# Fitting a minibinder to CbiX

This site on CbiX, a cobalamin (vitamin B12) biosynthesis protein from Bacillota, mixes charged and nonpolar side chains. A binder faces the problem of covering greasy surface without stranding nearby charges away from water or a partner. All structures and binding effects described here are computed, not measured.

Target sequence: MKGIIIIGHGSRANDAKDIFLKVVEGLKEKLDTPNVEGCFMELSEPYIPRTIDKMYNEGVRDFTVLPYFLFPGIHIKEDIPEILNECKEKYGDISIKLAEPIGYHDSLIDILKERIQGETKCI

Starting 68-residue minibinder: SSPADRRATRHLLAMAQAGRSLLEVQREAYSLMEEGRMSDEVYRRFRKMPMFSENAEDLAARVIRFMQ

Modelled complex:
Amino acid sequence: MKGIIIIGHGSRANDAKDIFLKVVEGLKEKLDTPNVEGCFMELSEPYIPRTIDKMYNEGVRDFTVLPYFLFPGIHIKEDIPEILNECKEKYGDISIKLAEPIGYHDSLIDILKERIQGETKCI
Amino acid sequence: SSPADRRATRHLLAMAQAGRSLLEVQREAYSLMEEGRMSDEVYRRFRKMPMFSENAEDLAARVIRFMQ
């Protein structure tokens, strides 16, 4: 069974978690699959290993992992693979593919244009 | 590790031994790092322990091994 994990950075702010979860639900809807889960690198639950544990118990063995970051930080670039490798060692029968972070995409430019024309606040 | 890192790690151990949640301990570690009371290197290694811990007792055991 195939599953998709979206990794958010994590934050102490509850609002940031809610916004991230909207992204997860949006991807589920676009892919027409229930096997899409969100988790966090730090500071918020669920953690990455807990999410893999849950999906494994549901029968998932082939994971695609999507880092929801604009840019890879050096620590995140190293830490995510380390965490995922430890999860692979735990089960032995899973495969994990790690996608690139968001980085640059033409659609991001369209979003910025919308924000220029949208609601703004004077500082 | 520095004396500041050792003090920060002992503080986090005490929180785990007192039964604070895995998330609470991780958030405190992040705060200590932000305040310069724990090095970024030590925080990066510490951060993973709550993720793989079953509960506060397991976390405390992991922190003790980390301190050795």

Every mutation is in the binder. Each mutant is compared with the baseline, the best design so far, and only improvements are carried forward.

## Helix 3 and helix 1

Does Phe52→Ile strengthen or weaken the complex with the target?

Result: It is predicted to weaken it. Phe52, on helix 3, rests against target Pro49, Ile83, Glu86 and Cys87, whereas the mutant cannot be placed reliably. The smaller, branched isoleucine probably covers this largely nonpolar patch less well.

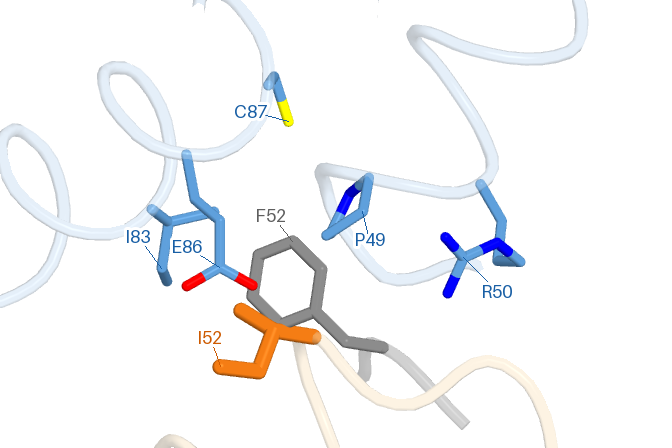
Phe52→Ile, with the old side chain gray, the new one orange, and target Pro49, Arg50, Ile83, Glu86 and Cys87 blue. Only one of the repeated predictions is pictured each time, with dashes for its possible hydrogen bonds; only those that persist from model to model count as bonds in the text.

Is Thr9→Ser beneficial, detrimental or neutral?

Result: Beneficial in the model, so Ser9 joins the baseline. Neither side chain at this helix 1 position touches the target consistently. Binder Met51 gains contact with target Met41, and binder Gln26 loses its hydrogen bond to target Tyr47, but neither shift clearly explains the gain.

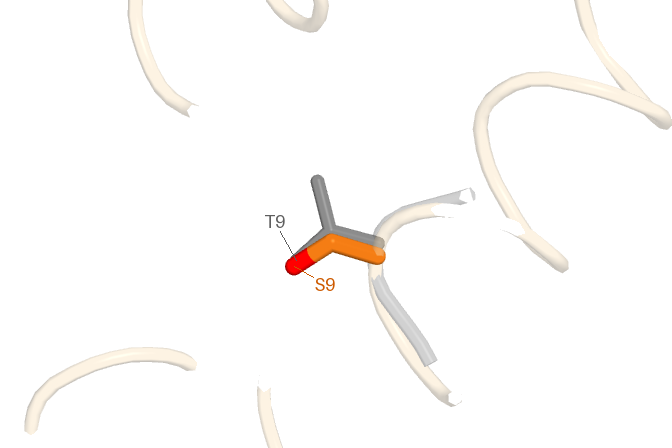
Thr9→Ser, with no target residue near enough to show.

## The target's loop and acidic helix

What does Leu23→Arg do to binding?

Result: It greatly impairs predicted binding. Leu23, on helix 2, lies against target loop residues Leu43, Ser44 and Glu45. The mutant has no dependable docked position, suggesting that a long, charged side chain fits poorly despite the nearby glutamate.

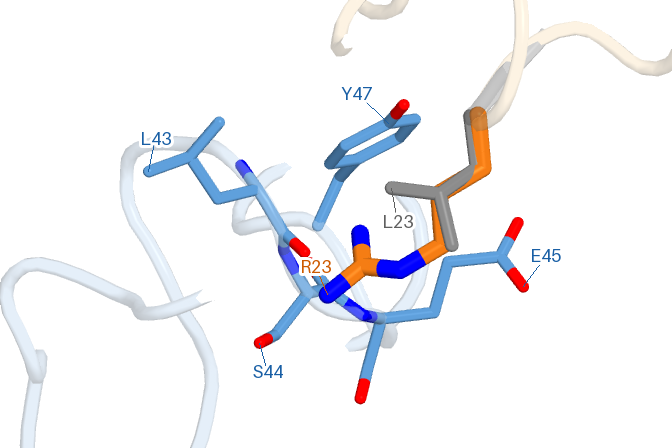
Leu23→Arg, overlaid on the baseline pose beside target Leu43, Ser44, Glu45 and Tyr47.

Does Arg44→Asn strengthen or weaken the complex?

Result: It sharply weakens the modelled complex. Arg44, on helix 3, hydrogen-bonds to target His75 and forms salt bridges with target Glu78 and Asp79. Short, neutral asparagine cannot replace those charge pairs, which may explain why the mutant's placement is uncertain.

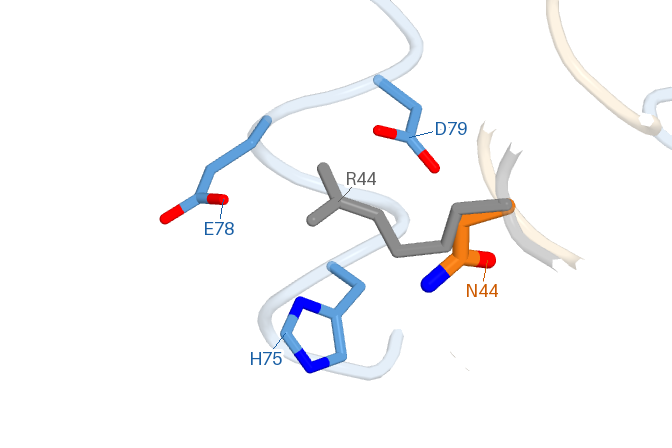
Arg44→Asn, overlaid on the baseline pose beside target His75, Glu78 and Asp79.

## Helix 3 and the binder's loops

Are Ser1→Met and Ser53→Ala together beneficial, detrimental or neutral?

Result: Beneficial by prediction, and both are kept. Binder position 1 has no lasting target contact before or after. Loop position 53 hydrogen-bonds to target Arg50 through its backbone, which alanine preserves. The contacts leave the gain unexplained, and neither mutation can be credited alone.

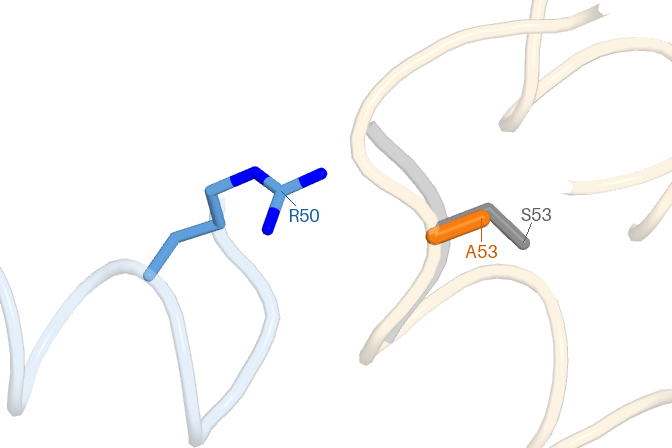
Ser53→Ala beside target Arg50.

How do Phe52→Val and Ala53→Trp together affect binding?

Result: They severely impair computed binding. No trustworthy arrangement emerges. Valine may underfill the ring's place by target Pro49 and Ile83, or bulky tryptophan may disturb the backbone bond to target Arg50; the effects cannot be separated.

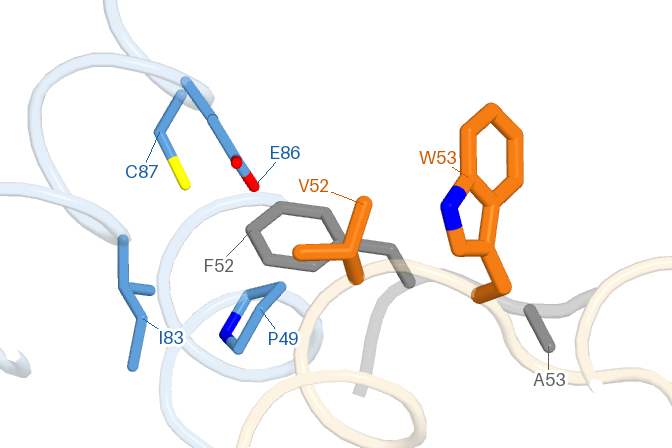
Phe52→Val and Ala53→Trp near target Pro49, Ile83, Glu86 and Cys87.

Do Arg47→Tyr and Met51→Arg together strengthen or weaken the complex?

Result: They are expected to weaken it greatly. On helix 3, Arg47 forms salt bridges with target Glu42 and Asp79, while Met51 nestles among target Met41, Tyr47, Pro49 and Ile83. The mutant docks unconvincingly, plausibly because it removes a paired charge and puts another in nonpolar surroundings.

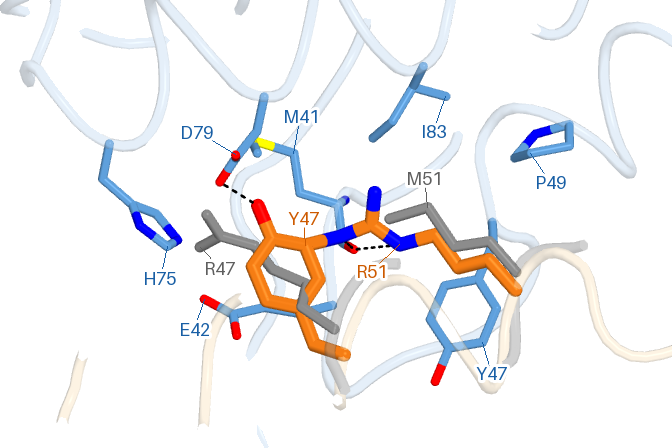
Arg47→Tyr and Met51→Arg near target Met41, Glu42, Tyr47, Pro49, Asp79 and Ile83.

## Helix 2 against the target's loop

Is Leu23→Val beneficial, detrimental or neutral?

Result: Detrimental, as modelled. Valine still meets target Leu43, Ser44 and Glu45 and adds Tyr47. Although other contacts also form, binder Arg27 loses its backbone hydrogen bond to target Arg12, and binder Met51 leaves target Met41. The shorter side chain may seat the binder differently.

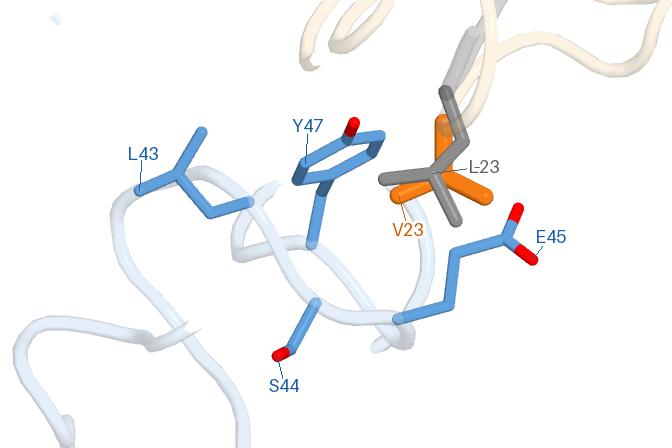
Leu23→Val beside target Leu43, Ser44, Glu45 and Tyr47.

What does Gln26→Leu do to binding?

Result: It strongly impairs predicted binding. Binder Gln26 lies against target Glu42 and Tyr47 and hydrogen-bonds to the backbone of target Leu43. Leucine is similar in size, but its side chain cannot make that bond, a likely reason the mutant lacks a well-defined pose.

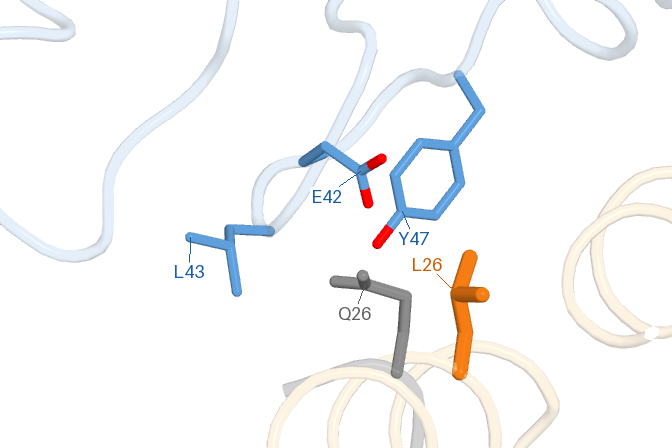
Gln26→Leu beside target Glu42, Leu43 and Tyr47.

## Around target His75 and Leu43

Does Asp40→Phe strengthen or weaken the complex?

Result: It weakens the computed complex. Asp40, on helix 3, has no stable target partner in this baseline. Phenylalanine reaches target His75, but binder Arg44 loses its hydrogen bond to that histidine, so the ring may displace a more useful interaction.

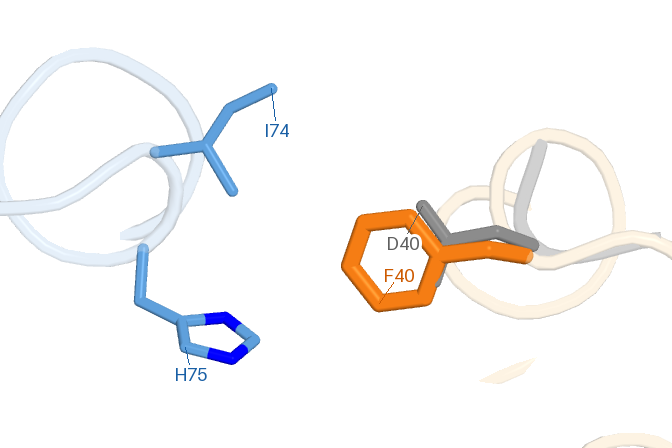
Asp40→Phe beside target Ile74 and His75.

Is Tyr30→Thr beneficial, detrimental or neutral?

Result: Highly detrimental by prediction. Tyr30, on helix 2, covers target Glu42 and Leu43, while threonine reaches only Leu43. Binder Arg27 also stops packing against target Arg12. New contacts, including a salt bridge from binder Glu34 to that arginine, apparently cannot replace the broad ring.

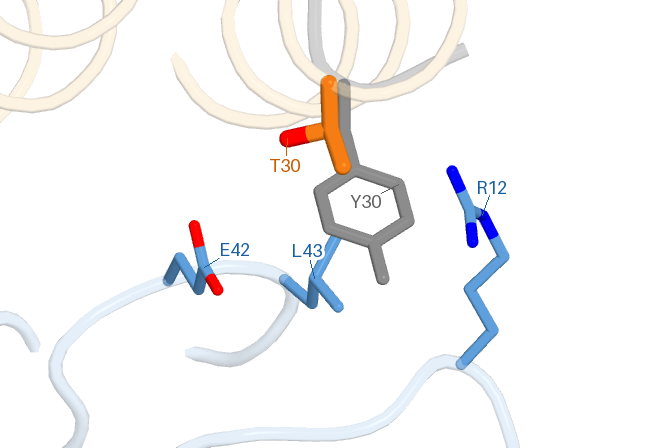
Tyr30→Thr beside target Arg12, Glu42 and Leu43.

How does Arg44→Lys affect binding?

Result: It impairs modelled binding. Lysine keeps the salt bridge to target Asp79 but loses target Glu78 and His75. Charge alone seems insufficient: arginine's flat guanidinium group can engage several partners at once, which neither lysine nor asparagine appears to reproduce here.

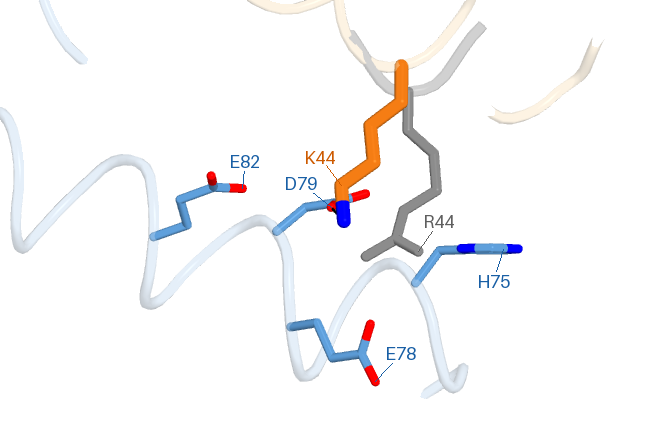
Arg44→Lys beside target His75, Glu78, Asp79 and Glu82.

## Around target Tyr47 and Pro49

Does Met51→Leu strengthen or weaken the complex?

Result: It is predicted to weaken it greatly. Leucine retains target Tyr47, Pro49 and Ile83 but misses Met41, and hydrogen bonds to target Arg12 and His75 disappear amid other shifts. Methionine's flexible, unbranched chain probably fits where an equally greasy but forked one cannot.

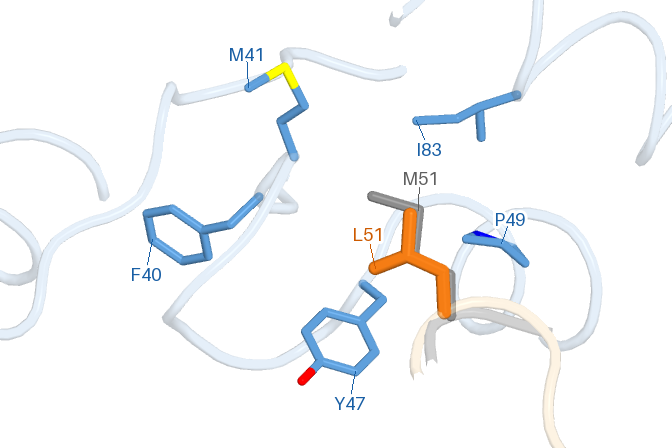
Met51→Leu among target Phe40, Met41, Tyr47, Pro49 and Ile83.

Is Pro50→Val beneficial, detrimental or neutral?

Result: Beneficial in the model, and Val50 enters the baseline. Proline only grazes target Tyr47 and Arg50, whereas valine settles against that tyrosine. Better nonpolar contact may account for the gain, and restoring a backbone NH could also steady helix 3.

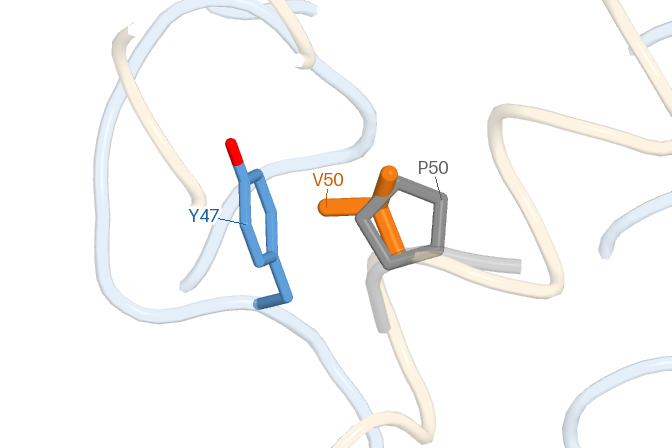
Pro50→Val beside target Tyr47.

What do Phe52→Ala and Ala53→Pro together do to binding?

Result: They greatly impair expected binding. Of the ring's packing partners, Ala52 keeps only target Pro49, and binder Val50 loses target Tyr47. Pro53 preserves its backbone bond to target Arg50. Lost packing is a plausible cause, though proline's rigidity may contribute.

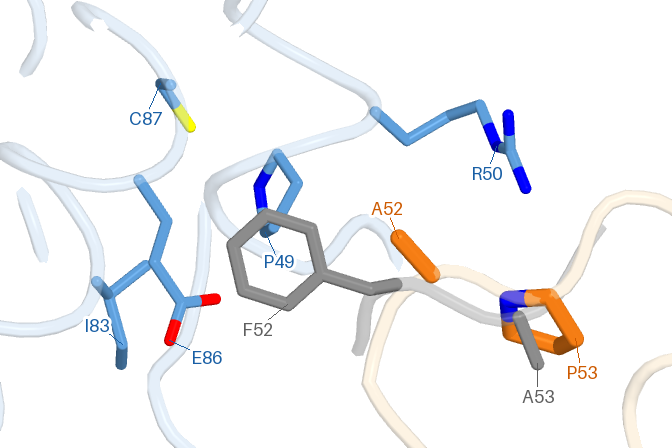
Phe52→Ala and Ala53→Pro near target Pro49, Arg50, Ile83, Glu86 and Cys87.

## Helix 4 and helix 3

Does Ala56→Ser strengthen or weaken the complex?

Result: Neither; predicted binding is about the same, and Ala56 stays. Neither residue at this helix 4 position holds a target contact, so the added hydroxyl presumably has little to offer.

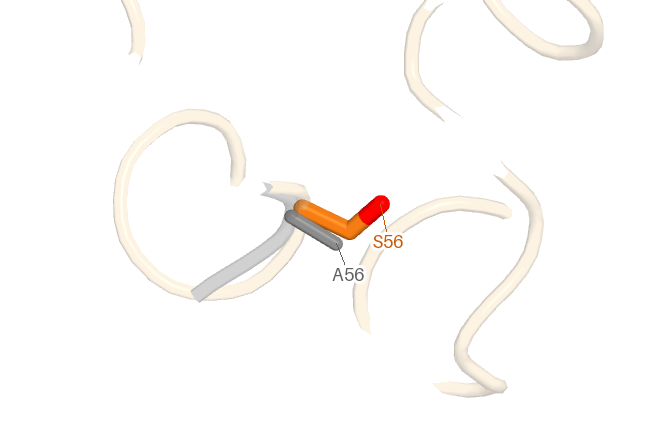
Ala56→Ser, with no target residue near enough to show.

Are Arg44→Tyr and Phe52→Thr together beneficial, detrimental or neutral?

Result: Strongly detrimental, as computed. The mutant finds no credible pose. Tyrosine lacks the charge that pairs with target Glu78 and Asp79, and threonine lacks the ring that spans target Pro49 and Ile83. Either loss, or both, could be responsible.

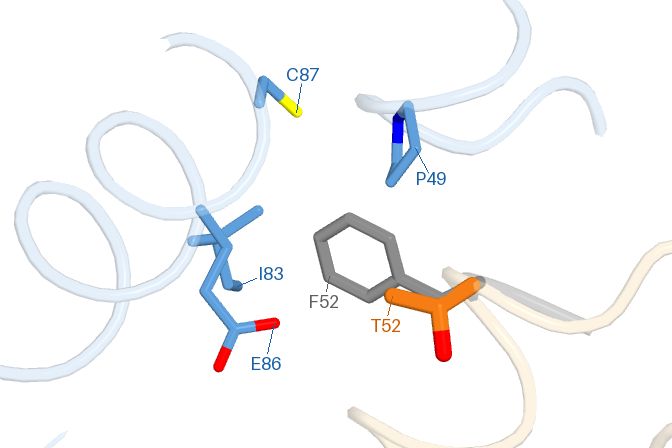
Phe52→Thr, overlaid on the baseline pose near target Pro49, Ile83, Glu86 and Cys87.

## The whole interface

The best design carries Ser1→Met, Thr9→Ser, Pro50→Val and Ser53→Ala. It is predicted to bind far better than the starting design, with a confidently modelled interface.

Final sequence: MSPADRRASRHLLAMAQAGRSLLEVQREAYSLMEEGRMSDEVYRRFRKMVMFAENAEDLAARVIRFMQ

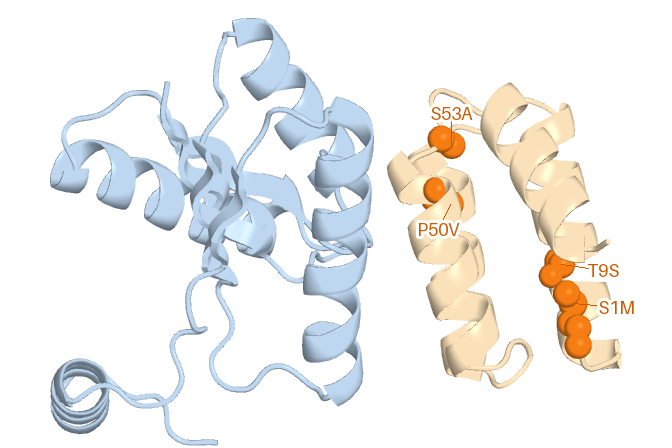
The final complex, with the target pale blue, the binder pale orange and side chains that differ from the start as orange spheres.

On binder helix 2, the predictions favor leucine at 23, hydrogen-bonding glutamine at 26 and a broad tyrosine ring at 30, all along the target loop around Leu43. On helix 3, they favor arginine at 44, facing target His75, Glu78 and Asp79. Binder Arg47 also pairs with target acids, although it is never mutated alone.

Across target Met41, Tyr47, Pro49 and Ile83, the predictions favor nonpolar binder side chains of particular shapes: valine at 50, unbranched methionine at 51 and aromatic phenylalanine at 52. They disfavor shrinking the rings at 30 and 52, adding one at 40, putting arginine at 23 or removing the amide at 26. Even conservative swaps, such as valine at 23, lysine at 44 or leucine at 51, cost predicted binding.